Target, a shikimate kinase from Oscillospiraceae: MNNIYFIGMPGCGKTTLAKSASKEFSKEYTDLDEYIEQKLKMTIPEIFEKHGEDFFRKCESECLSEIAEKDGIFVAAGGGIVKNAKNIEIMKNSGKIVFIDTPPENILKNSALLNRPLLKDKTAIFKLYGERKDLYFSAADFVCVNTGSEDEAKEKIFEILRKIVK

Starting binder, a 121-residue nanobody: QVQLQESGGGLVQPGGSLRLSCAASGRIPSNYDASWFRQAPGKEREFVAVARGSSGYTFYADSVQGRFTVSRDDAKNTVYLQMNSLKPEDTAVYYCAILNEISPGISERYWGQGTQVTVSA

Residues were numbered sequentially along each chain, without an antibody numbering scheme. Nothing here was measured: all structures and binding effects were computed.

The site centered on target strand F142–V145 and the loop residues A140 and D141. Helices flanked it, contributing K133, D134, F137 and S138, as well as K156, E159, I160 and K163. The binder's CDR3 ran along the strand, with G105 and S107 making backbone hydrogen bonds to target V145 and V143. CDR2 faced target D134, while framework residues F47 and E44 touched target S138 and E89, respectively.

## Mutant 1: R109->E

R109->E vs. the parent sequence, in predicted binding: a large advantage to the parent. Binder R109, in CDR3, had hydrogen-bonded to the backbone of target F137 and A140. It had also rested against D141 and paired with it backbone to backbone. The mutant could not be placed reliably on the target. Backbone carbonyls and an aspartate plausibly made poor neighbors for a negative charge.

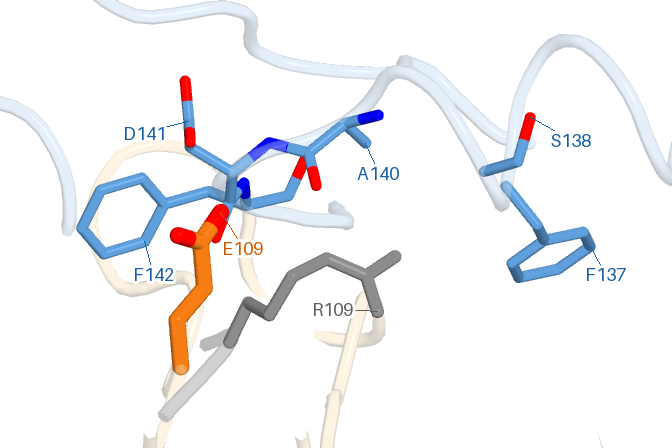
R109->E laid onto the parent's pose near target F137, A140 and D141, with the old side chain gray, the new one orange and target residues blue. These views use one predicted model apiece and draw its polar contacts as dashes; a bond that most other predictions lack is treated as absent in the text.

## Mutant 2: R52->Q

R52->Q was worth a look because it sharply impaired predicted binding. In CDR2, R52 had formed a salt bridge with target D134 and leaned on F137, despite the positive K133 nearby. The shorter, neutral glutamine kept no lasting contact. Arginine's reach and charge apparently outweighed any repulsion from the lysine.

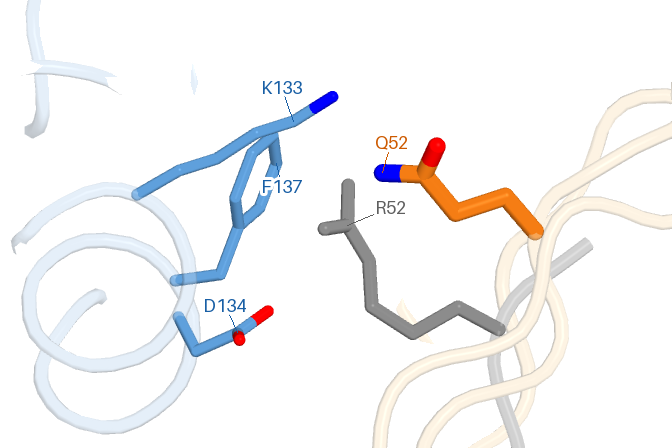
R52->Q with target K133, D134 and F137.

## Mutant 3: S103->R

The S103->R form was predicted to grip the target far less tightly. CDR3 serine 103 had hydrogen-bonded to target E159. Arginine lay against that glutamate and formed a salt bridge, but neighboring binder I102 lost contact with target K163. The bulkier side chain may have disturbed the loop's fit.

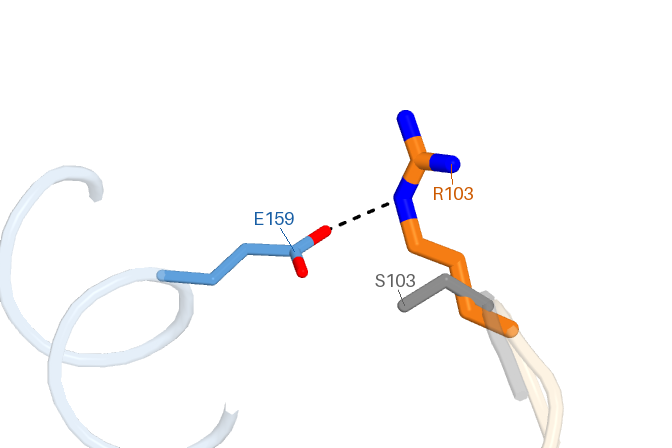
S103->R with target E159.

## Mutant 4: F59->Y

F59->Y vs. the parent sequence: the predicted advantage went to the parent. Both rings at this CDR2 position sat against target D134, and the added hydroxyl found no hydrogen bond on the target. Binder R52 also moved away from target K133, which should have eased repulsion, so the contacts did not explain the loss.

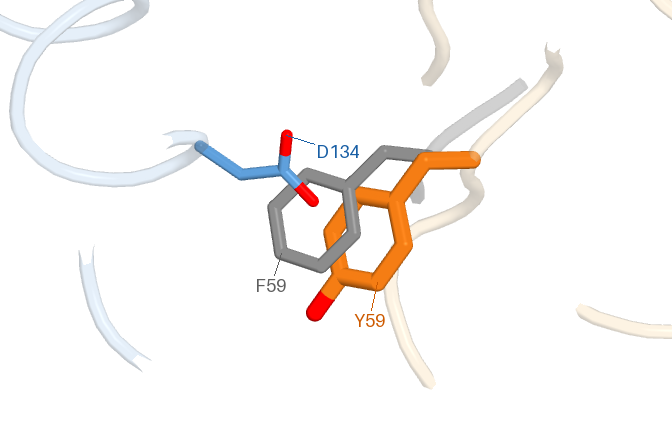
F59->Y with target D134.

## Mutant 5: S107->G

S107->G was of interest because it greatly weakened modelled binding. The backbone hydrogen bond from this CDR3 position to target V143 survived, but the binder shifted on the target and its R52 was no longer near K133. Glycine's flexibility may have loosened the stretch of CDR3 that lined up with the target strand.

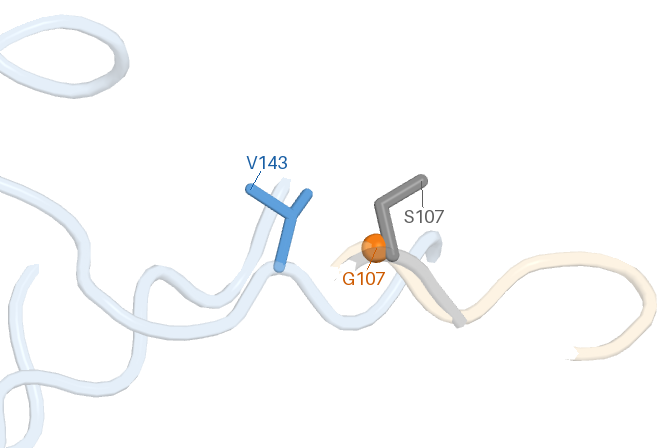
S107->G with target V143.

## Mutant 6: A34->G

The A34->G form was predicted to grip the target more tightly, and it became the parent sequence. Neither residue at this CDR1 position made a lasting target contact, so any effect was presumably indirect. Removing the methyl group may have let nearby binder side chains settle differently.

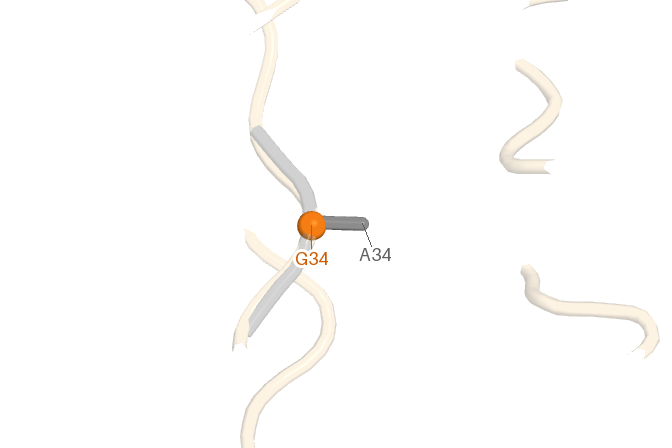
A34->G, with no target residue close enough to draw.

## Mutant 7: Y57->H

Y57->H vs. the parent sequence, in predicted binding: roughly a tie, and the change was not kept. In the G34 parent, Y57 of CDR2 lay against target D134 and hydrogen-bonded to it. Histidine did both, and binder F59 gained contact with target L135. Either polar ring seemed able to serve the aspartate.

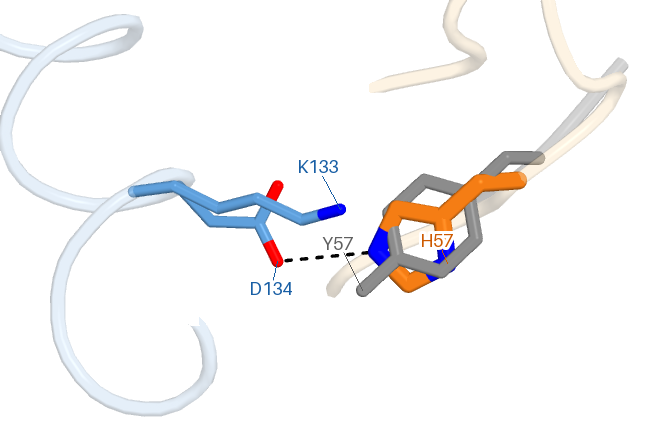
Y57->H with target K133 and D134.

## Mutant 8: R109->T

R109->T was notable for severely impairing predicted binding. Arginine's bonds to the backbone of target F137, A140 and D141 gave way to a model with no dependable placement. Threonine is neutral, so the trouble at this position probably went beyond charge repulsion to the loss of arginine itself.

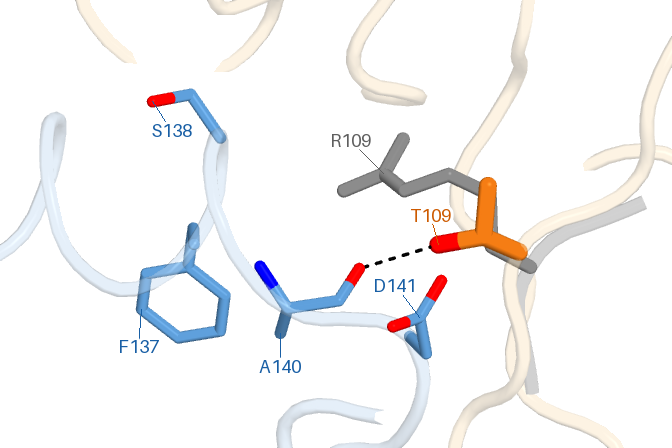
R109->T with target F137, S138, A140 and D141.

## Mutant 9: S103->D

The S103->D form was expected to hold the target much more weakly. Serine had hydrogen-bonded to target E159, whereas the aspartate mutant found no credible binding position. Two facing carboxylates would likely repel. With the arginine result, this suggested a preference for a small, uncharged hydrogen-bond donor.

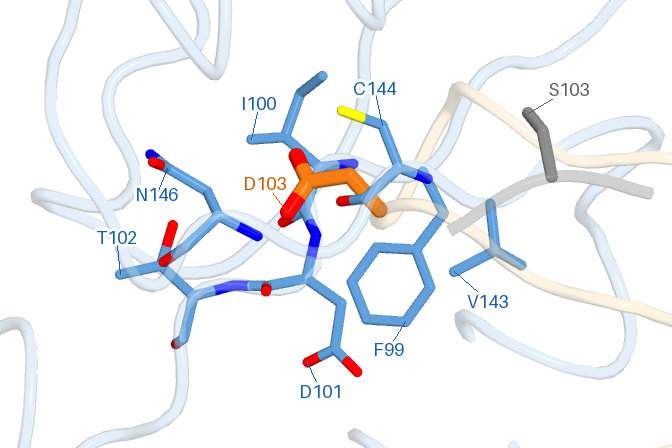
S103->D laid onto the parent's pose, with target residues including D101, V143, C144 and N146.

## Mutant 10: P104->I

P104->I vs. the parent sequence: a wide predicted advantage to the parent. Proline and isoleucine alike only grazed target K156, but binder Y57 lost its hydrogen bond to target D134. Proline restricts the backbone, so it may have held CDR3 in a shape that positioned the rest of the binder.

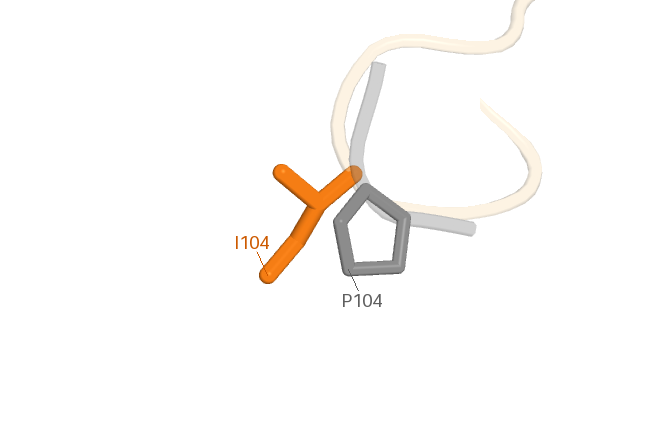
P104->I, with no target residue close enough to draw.

## Mutant 11: S103->R

S103->R, now made on the G34 parent, merited a second look because it again strongly impaired predicted binding. As before, a salt bridge and side-chain contact replaced serine's hydrogen bond to target E159, and binder I102 lost target K163. Binder S107 also gained packing against target V143, and binder E44 moved away from target E89. These apparent gains did not make up for what was probably a poorer loop fit.

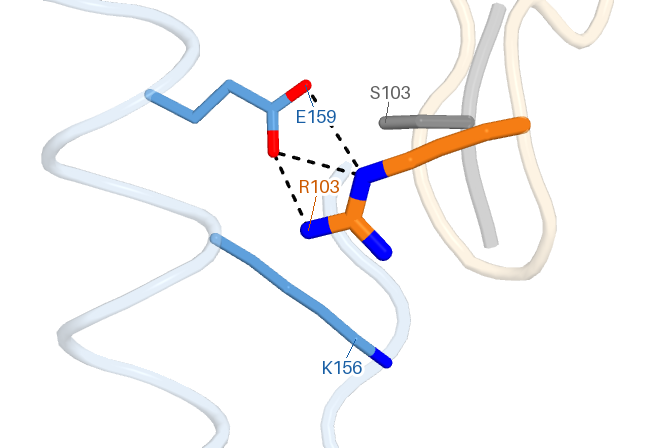
S103->R with target K156 and E159.

## Mutant 12: R109->G

The R109->G form had a far looser predicted grip. The binder adopted a different pose, in which glycine made no stable target contact and the bonds to F137, A140 and D141 were gone. This suggested that arginine helped fix where the nanobody sat.

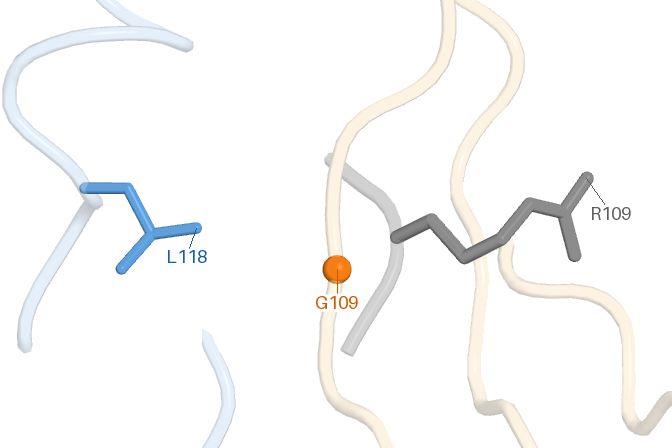
R109->G with target L118, the parent laid onto the mutant's pose.

## Mutant 13: L99->F

L99->F vs. the parent sequence, in computed binding: the parent led by a large margin. Leucine, near the start of CDR3, had nestled against target F137 and V143. Phenylalanine touched those plus A140 and F142. The extra contacts may have reflected crowding by a rigid ring in a space suited to leucine.

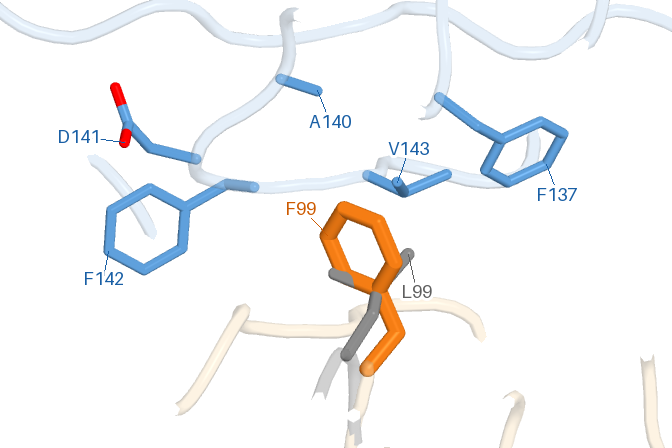
L99->F with target F137, A140, D141, F142 and V143.

## Mutant 14: N100->T

N100->T was worth a look because it improved predicted binding, and it joined G34 in the parent sequence. Neither side chain at this CDR3 position touched the target consistently, so the contacts offered no explanation. Threonine's branched side chain favors an extended backbone and may have steadied the loop.

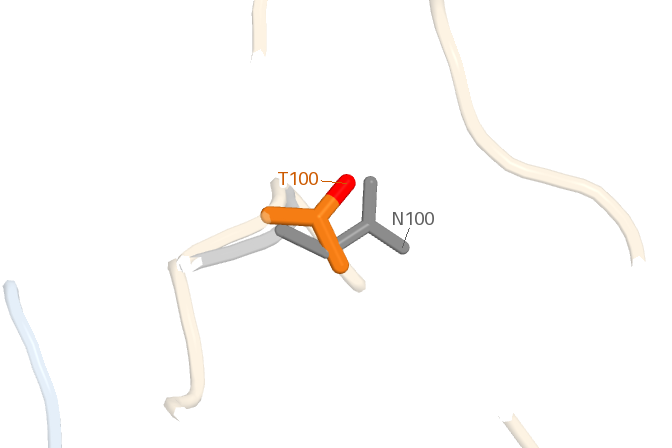
N100->T, with no target residue close enough to draw.

## Mutant 15: R109->N

The R109->N form was predicted to grip much less tightly. Asparagine retained the hydrogen bonds to the backbone of target F137, A140 and D141, along with the packing on D141, so lost contacts could not account for the drop. Like glutamate, threonine and glycine, it lacked arginine's length and positive charge, which probably suited these carbonyls and the nearby aspartate.

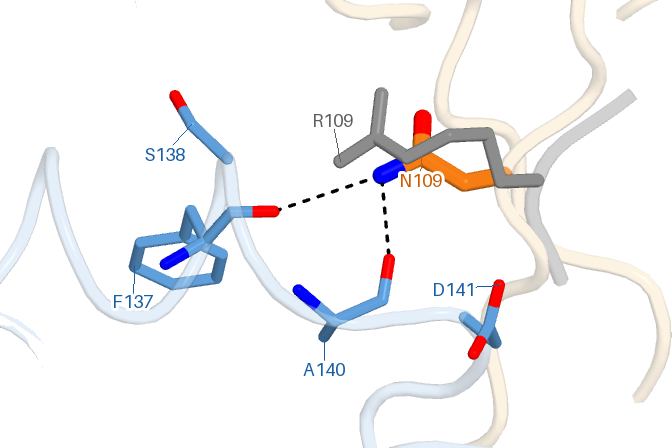
R109->N with target F137, S138, A140 and D141.

## Final design and the target's preferences

The best design carried A34->G/N100->T, and its predicted binding was far better than the starting binder's.

Final sequence: QVQLQESGGGLVQPGGSLRLSCAASGRIPSNYDGSWFRQAPGKEREFVAVARGSSGYTFYADSVQGRFTVSRDDAKNTVYLQMNSLKPEDTAVYYCAILTEISPGISERYWGQGTQVTVSA

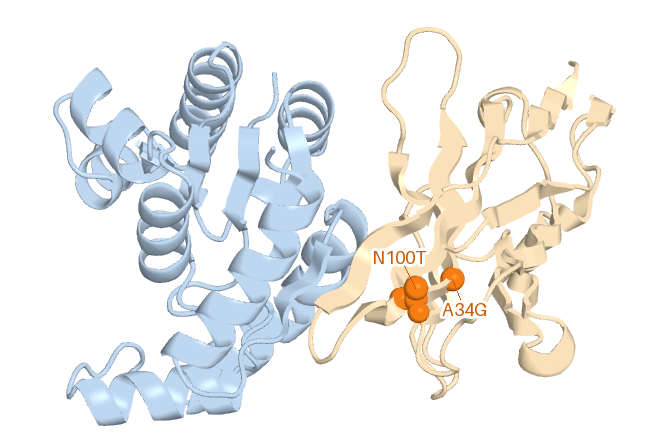
The final complex, target pale blue and binder pale orange, with the changes A34->G and N100->T as orange spheres.

In the confidently modelled final interface, binder G105 and S107 still paired with the target strand. Binder I106 packed against target K156, E159 and I160, while binder E108 touched F142 and formed a salt bridge with K163. G105, I106 and E108 were never varied.

The predictions favored arginine at binder 109, facing the backbone of target F137 and A140, and at binder 52, opposite target D134. That aspartate also suited a hydrogen-bonding ring at binder 57, either tyrosine or histidine, and phenylalanine over tyrosine at 59. In CDR3, they favored leucine at 99 against target V143, a small neutral serine at 103 for target E159, and P104 and S107, probably for loop shape. Both gains, G34 and T100, came at positions without steady target contact.

The predictions argued against replacing either arginine, putting a charge at 103, adding an aromatic ring at 99, or loosening the CDR3 backbone, even where the change added contacts or a salt bridge.